Biochemist: A glutamate on a helix, close to an exposed strand edge, marks this site on the molybdopterin synthase sulfur carrier subunit of Hyoosella rhizosphaerae. The binder is a nanobody, numbered sequentially rather than by an antibody scheme.

The target is: MRLVDDVTVTVRFFAAACRAAGAAEELVTVSEGTLLGELVDSLSVRSDELSRVLSRCQFLVDEEAVSNHDVVLRPGCTVDALPPFAGG

The starting binder is: QVQLVESGGGLVQAGGSLRLSCAASGSSEIPLLVGWYRQAPGKQRELVATILLDTDTRYADSVKGRFTISRDNAKNTVYLQMNSLKPEDTAVYYCRHLYLDGNTLTAYWGQGTQVTVSS

Predicted starting complex, target first:
């Protein structure tokens, strides 16, 4: 039995993040009130490569840049992991 | 199902120390991430310290060198040792546990414990 209302979040991985994650997009189920930084931490434990890439990413939540990782993820939101690009 | 109970708060003189404890009940699972947050009057809740798995610790800049987070998985308990306390550390301190099961991430908060640092 789930403890509180679950929400679904879509995570999209771009460029090096996609290569490291092995997928361009994933659905993640989180409890209501989960923070962006907690989602990122949970992804980072998959591998050292993904951890390193994610540490350098800019994150968008519903296409808006987020500097504070303590933001609460809304139901159905999309999180984009955008690593830095060469030349840029 | 999981309940987090904080203890160890109270009133202390500036420069003093307190040790906060957070005991988890209702599950034998080991959390992916454990941490402490605090909320001072009129301010937003802020991260104080976290442990990811049993190895990666993270601290707010304002507490580095003064606070130490640790965990005892056998007791399902997380600690925050707070040294060299300042009036600015006055806040309600909240314990938070995060559990990962497959593709499901579940988070819990404790009820909070008051820490008051007098000058």
């Amino acid at each position: 039995m789930r403890l509180v209302d679950d929400v679904t979040v879509t995570v999209r991985f771009f460029a090096a993040a996609c290569r490291a994650a092995g997928a361009a997009e994933e659905l993640v189920t989180v409890s209501e009130g989960t923070l962006l930084g907690e989602l990122v931490d949970s992804l980072s434990v998959r591998s050292d490569e993904l951890s390193r890439v994610l540490s350098r990413c800019q994150f968008l939540v519903d296409e808006e840049a987020v500097s504070n990782h303590d933001v609460v993820l809304r139901p159905g939101c999309t999180v984009d992991a955008l690593p830095p690009f060469a030349g840029g | 199902q999981v309940q987090l109970v904080e203890s160890g708060g109270g009133l202390v003189q500036a420069g003093g120390s307190l040790r906060l404890s957070c005991a988890a009940s209702g599950s034998s699972e080991i959390p992916l991430l454990v941490g402490w947050y605090r909320q001072a009057p009129g301010k937003q809740r802020e991260l104080v310290a976290t442990i990811l798995l049993d190895t990666d610790t993270r601290y707010a800049d304002s507490v580095k060198g003064r606070f130490t987070i640790s965990r005892d998985n056998a007791k399902n308990t997380v600690y925050l040792q707070m040294n060299s306390l300042k009036p600015e550390d006055t806040a309600v301190y909240y314990c938070r546990h995060l559990y990962l099961d497959g593709n499901t991430l579940t988070a819990y908060w404790g009820q909070g414990t008051q820490v008051t640092v007098s000058s």

How do they meet?

Structural biologist: Every structure and binding effect here comes from computation, not from experiment. That glutamate, target E38, forms a salt bridge with binder R96, and target D41 forms another with binder R58. Leucines from the binder's CDR1 and CDR2 loops cover the helix, while its CDR3 backbone hydrogen-bonds to the target strand at T29 and S31.

Biochemist: Binder L33 rests on target D41, and binder N103 pairs backbones with target T29. L33F+N103T: keep or toss?

Structural biologist: Toss; predicted binding worsens. The design has no reliable pose, so its contacts offer no explanation, and either replacement could be responsible.

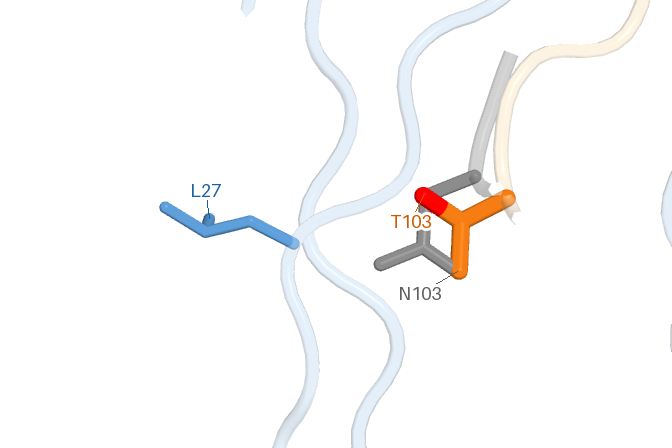
Binder N103T beside target L27, with the old side chain gray, the new one orange and the target blue. Here and below, any dashes link polar atoms that lie close in one sampled model; the text follows the consensus of the predictions, so the two can differ.

Biochemist: In CDR2, L52 lies against target D41 and V45. Is the L52I version a better binder than the start?

Structural biologist: No, it is predicted to be poorer, and its placement is uncertain. Isoleucine is the same size but branches nearer the backbone, so shape may matter against this helix.

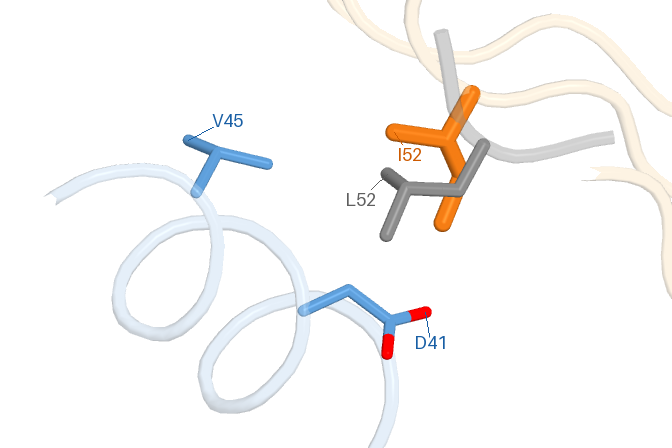
Binder L52I with target D41 and V45.

Biochemist: Besides pairing with target E38, binder R96 hydrogen-bonds to the backbone of target G33. Binder L105 pairs backbones with target T29 and S31 and touches V30 and S42. How does R96L+L105Q affect the favourability of binding?

Structural biologist: It goes down in the prediction, with no dependable pose. Losing a charge partner and making a packing side chain polar could each be costly.

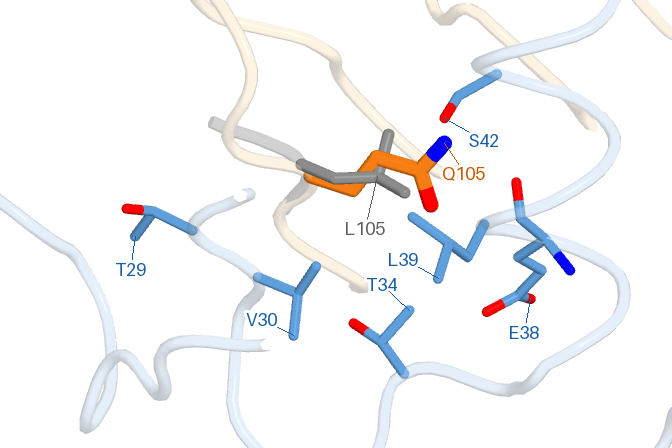
Binder L105Q laid onto the earlier pose, with target T29, V30, E38, L39 and S42.

Biochemist: In CDR3, L98 contacts target E38, and T104 contacts target T29. Keep or toss L98V+T104L?

Structural biologist: Keep; modelled binding improves, making this the current lead. Both positions retain their partners, while target E38 gains packing from binder L33 and loses it from R96, whose salt bridge stays. A smaller residue at 98 may let its neighbours settle, though T104L could also contribute.

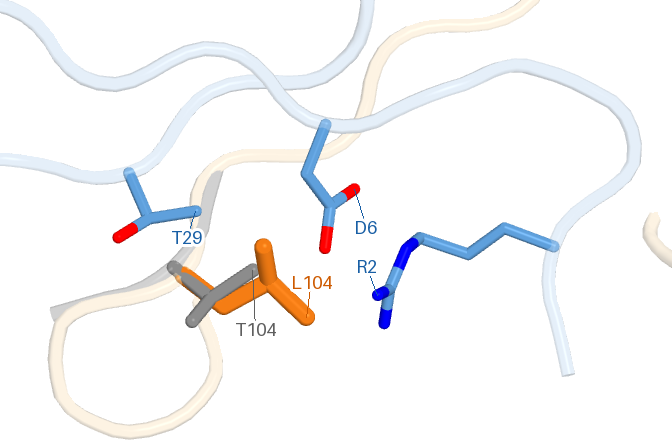
Binder T104L with target R2, D6 and T29.

Biochemist: Binder L33 now touches both target E38 and D41. Does L33F make a better binder than the current lead?

Structural biologist: No, a far poorer one by prediction. No trustworthy pose emerges, but a rigid ring may fit badly beside the two salt bridges.

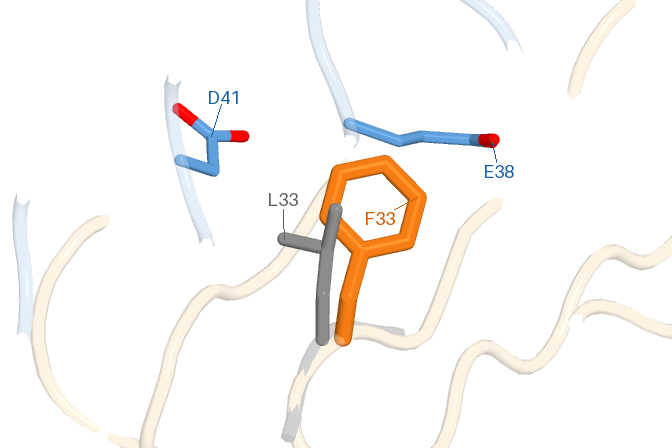
Binder L33F with target E38 and D41.

Biochemist: Its CDR1 neighbour L32 sits on target S42 and V45. What does L32Y do to the favourability of binding?

Structural biologist: Computed favourability drops sharply, and the binder's position is unresolved. Tyrosine is perhaps too long or too polar for that stretch of helix.

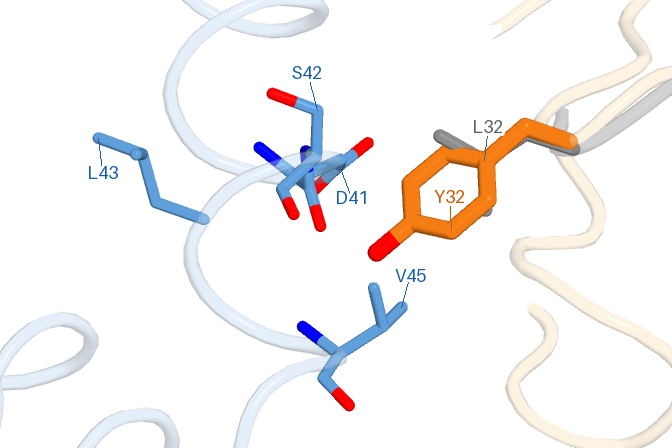
Binder L32Y laid onto the earlier pose, with target D41, S42, L43 and V45.

Biochemist: Binder L33 meets target E38 and D41, while binder N103 now only grazes target T29. L33W+N103D: keep or toss?

Structural biologist: Toss; expected binding is much worse, with no reliable pose. Tryptophan plausibly repeats the trouble with phenylalanine, although the added negative charge may matter too.

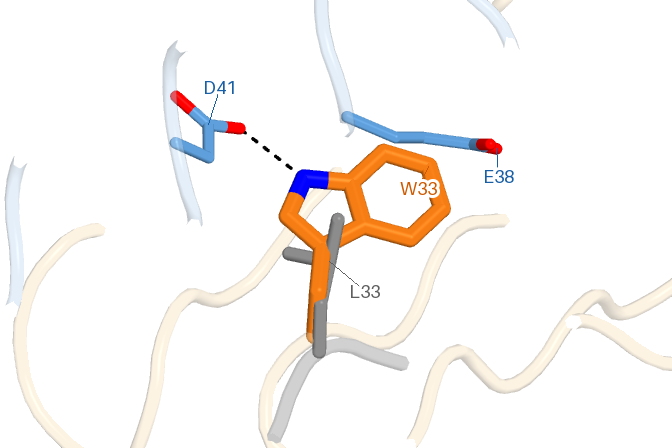
Binder L33W with target E38 and D41.

Biochemist: Binder L52 covers target D41 and V45, and binder V98 touches target E38. Is L52F+V98L better than the current lead?

Structural biologist: No, it is predicted to bind far more poorly and cannot be placed with confidence. Both replacements add bulk against the helix, so crowding is possible at either.

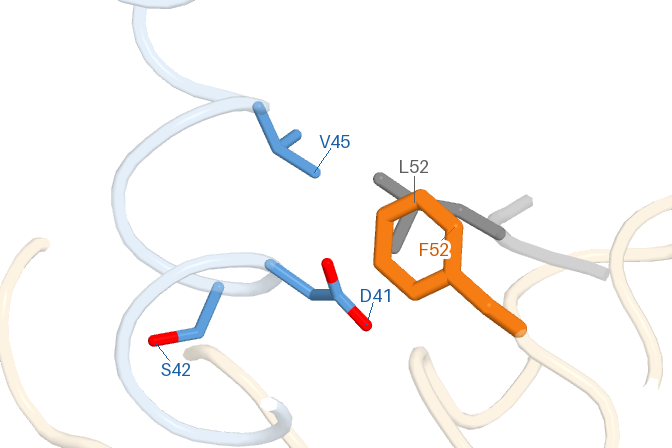
Binder L52F with target D41, S42 and V45.

Biochemist: Binder L53 shares target V45 with L52. How does binding favourability respond to L52Y+L53G?

Structural biologist: It falls steeply in the calculation, leaving no clear pose. One replacement adds a ring and the other removes a side chain, and this design cannot separate their effects.

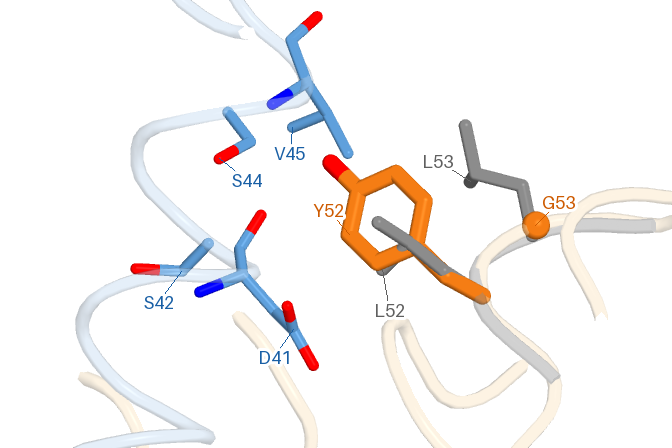
Binder L52Y+L53G laid onto the earlier pose, with target D41, S42, S44 and V45.

Biochemist: In CDR1, S28 has no lasting target contact, while binder L104 leans on target T29. Keep or toss S28T+L104A?

Structural biologist: Keep; predicted binding improves, and this becomes the current lead. T28 makes no steady contact either, A104 still reaches target T29, and binder T106 loses its packing against target S31. Position 104 apparently needs little bulk, but the contacts do not explain the gain.

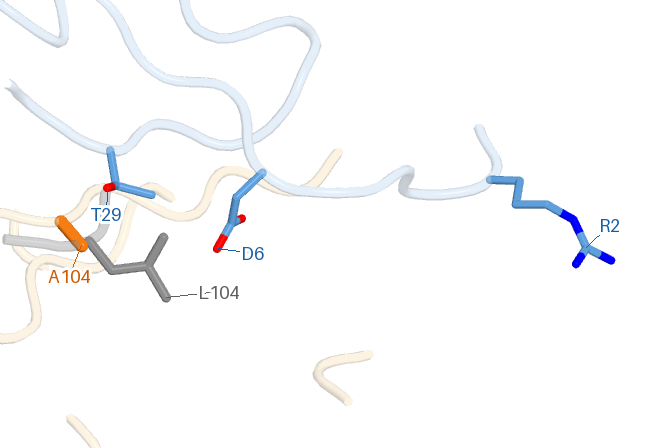
Binder L104A with target R2, D6 and T29.

Biochemist: Binder N103 brushes target E26, V28, T29 and R46. Is N103T alone an improvement on the current lead?

Structural biologist: Yes, it is the better binder in the model and is carried forward. Threonine makes the same faint contacts, so the reason is unclear. This does suggest that L33F was the burden in L33F+N103T.

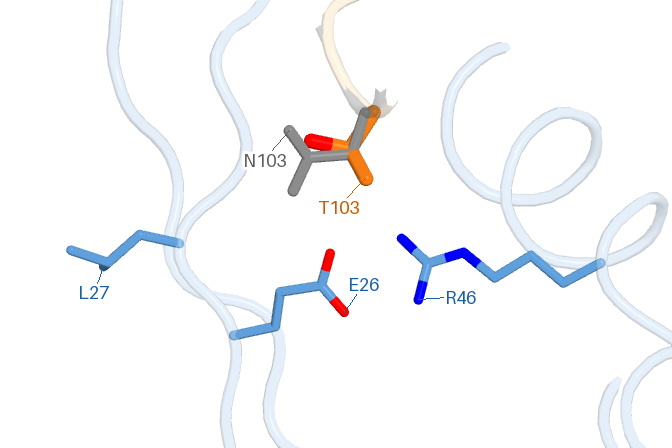
Binder N103T with target E26, L27 and R46.

Biochemist: Binder L52 lies on target D41 and V45, and binder R96 holds target G33 and E38. How is favourability affected by L52G+R96S?

Structural biologist: Predicted binding becomes much less favourable, without a credible pose. Glycine cannot supply leucine's packing, and serine cannot form a salt bridge, so either loss could account for it.

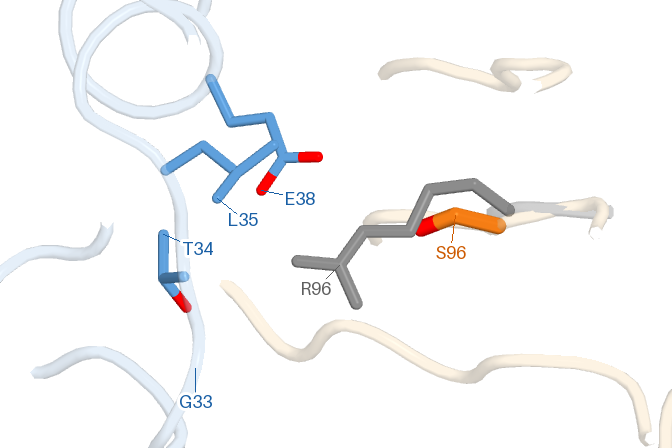
Binder R96S laid onto the earlier pose, with target G33, T34, L35 and E38.

Biochemist: Binder L105 pairs with the target strand and nestles against V30, L39 and S42, while binder L52 has its same helix contacts. L52I+L105Y: keep or toss?

Structural biologist: Toss; computed binding worsens greatly, and the pose is uncertain. L52I is already unfavourable alone, and tyrosine may also overfill the space between strand and helix.

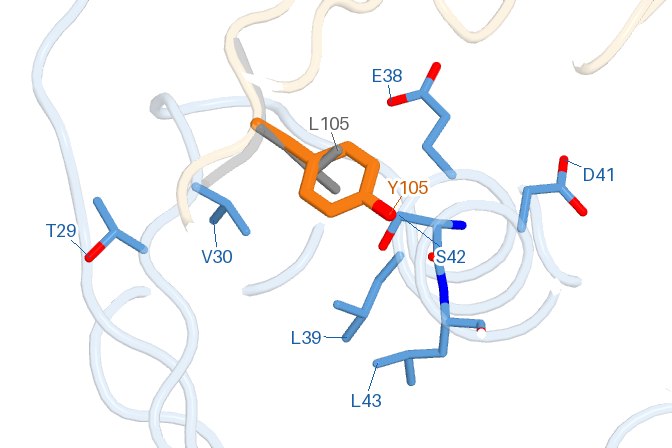
Binder L105Y laid onto the earlier pose, with target T29, V30, E38, L39 and S42.

Biochemist: In the current lead, L33 packs against just target E38. Does L33F give a better binder in this setting?

Structural biologist: No, the prediction is again far poorer. This time there is a pose, with F33 still against target E38, so that contact does not explain the loss. The position seems to suit leucine's shape better than a ring.

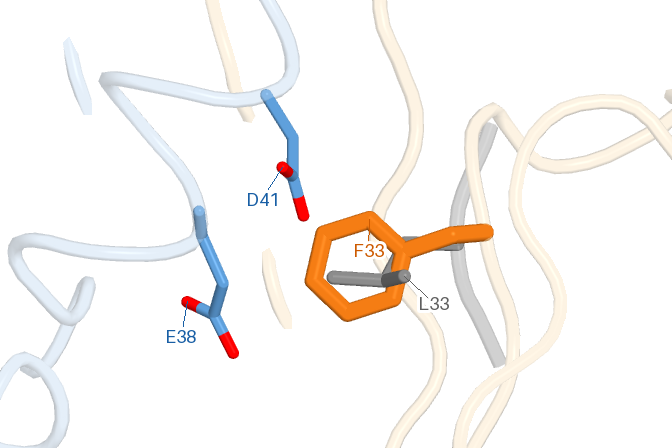
Binder L33F with target E38 and D41.

Biochemist: Binder L53 touches target V45, and binder V98 touches target E38. What happens to binding favourability with L53G+V98G?

Structural biologist: It goes up in the model, and this is now the current lead. Neither glycine has a steady target contact. Binder L105 trades target V30 and L39 for E38, binder T106 regains target S31, and binder Y108 reaches target V4. Removing bulk may let CDR3 reseat, though neither replacement can take the credit alone. It also makes tyrosine the likelier problem in L52Y+L53G.

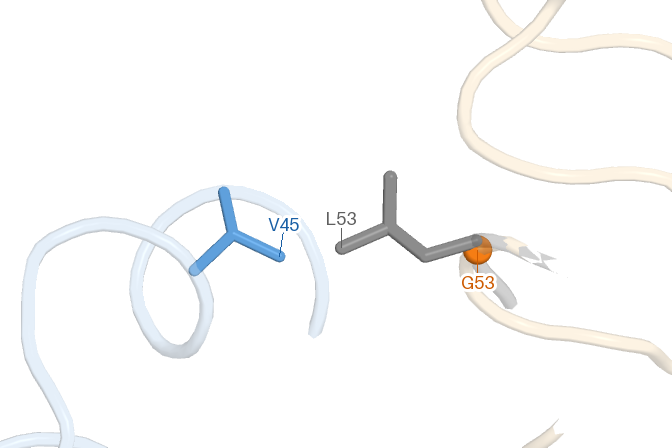
Binder L53G with target V45.

Biochemist: Binder L32 rests on target S42 and V45, and the backbone of binder A107 hydrogen-bonds to target S31. Keep or toss L32Y+A107L?

Structural biologist: Toss; binding is expected to be far weaker, and no firm pose appears. L32Y does similar harm alone, so this says little about A107L.

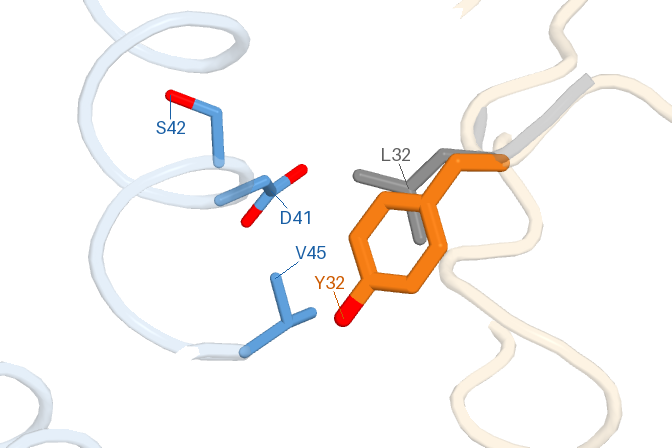
Binder L32Y laid onto the earlier pose, with target D41, S42 and V45.

Biochemist: Binder L100 skims target S42 and V45, while binder L105 pairs with the strand and touches target E38 and S42. Is L100V+L105I better than the current lead?

Structural biologist: No, it is predicted to be much poorer. Yet V100 packs against target S42, and I105 keeps the backbone bonds while touching target V30, T34, L39 and S42. Target T29 gains a backbone bond from binder T103 and loses packing from A104. These contacts do not explain the drop; branching near the backbone might strain the loop at either position.

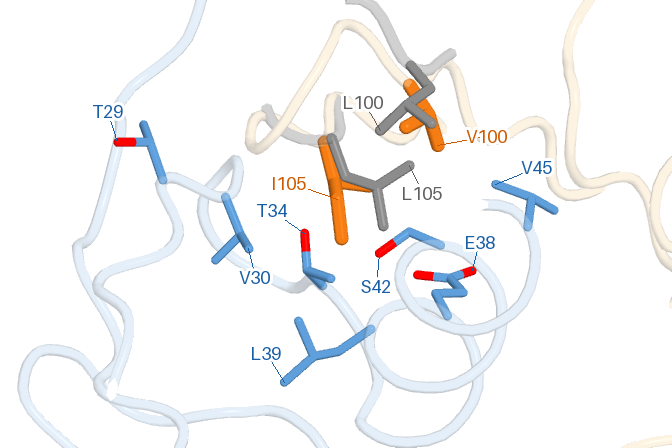
Binder L100V+L105I with target T29, V30, T34, E38, L39, S42 and V45.

Biochemist: Binder T103 lightly touches target E26, V28, T29 and R46. How does T103P affect the favourability of binding?

Structural biologist: Computed favourability goes down a long way. Proline grazes only target V28 and T29. It restricts the backbone and lacks an amide hydrogen, which may disturb the neighbouring strand pairing.

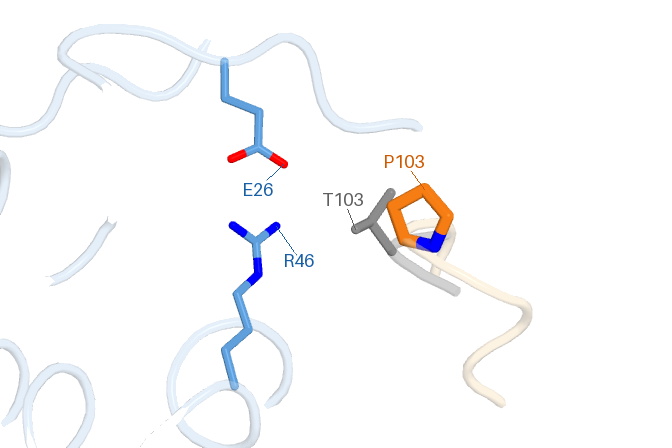
Binder T103P with target E26 and R46.

Biochemist: Which design is best overall?

Structural biologist: The one carrying S28T+L53G+L98G+N103T+T104A relative to the start. It is predicted to bind far better than the starting binder, and its interface is modelled with confidence.

Its sequence is: QVQLVESGGGLVQAGGSLRLSCAASGSTEIPLLVGWYRQAPGKQRELVATILGDTDTRYADSVKGRFTISRDNAKNTVYLQMNSLKPEDTAVYYCRHGYLDGTALTAYWGQGTQVTVSS

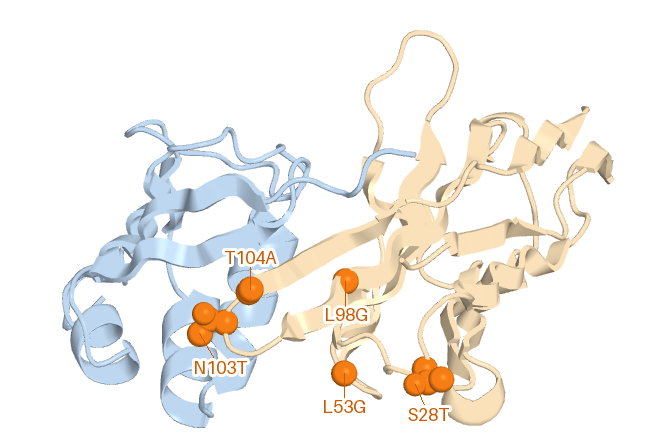
The whole final complex, with the target pale blue, the binder pale orange and side chains that differ from the start as orange spheres.

Biochemist: So what does this target want from a binder?

Structural biologist: The predictions favor leucines at binder positions 32, 33 and 52 against the target helix, with arginines at 96 and 58 pairing with target E38 and D41. R96 is only ever replaced alongside another residue, and the case for R58 rests on its modelled contact. Along the target strand, they favor backbone hydrogen bonds from binder L105 and A107, with the leucine side chain reaching the helix. Around this core, binder Y37 meets target L35, binder Y108 meets target V4, and binder L47 makes a backbone hydrogen bond to target D70.

Elsewhere the favored binder has modest side chains: glycine at 53 and 98, threonine at 103 and alanine at 104. The predictions argue against aromatic rings at 32 and 33, isoleucine at 52 and proline at 103. From paired replacements only, they also discourage rings or glycine at 52, removing the charge at 96, and glutamine, tyrosine or isoleucine at 105. On this surface, a side chain's fit appears to matter more than how much of the target it touches.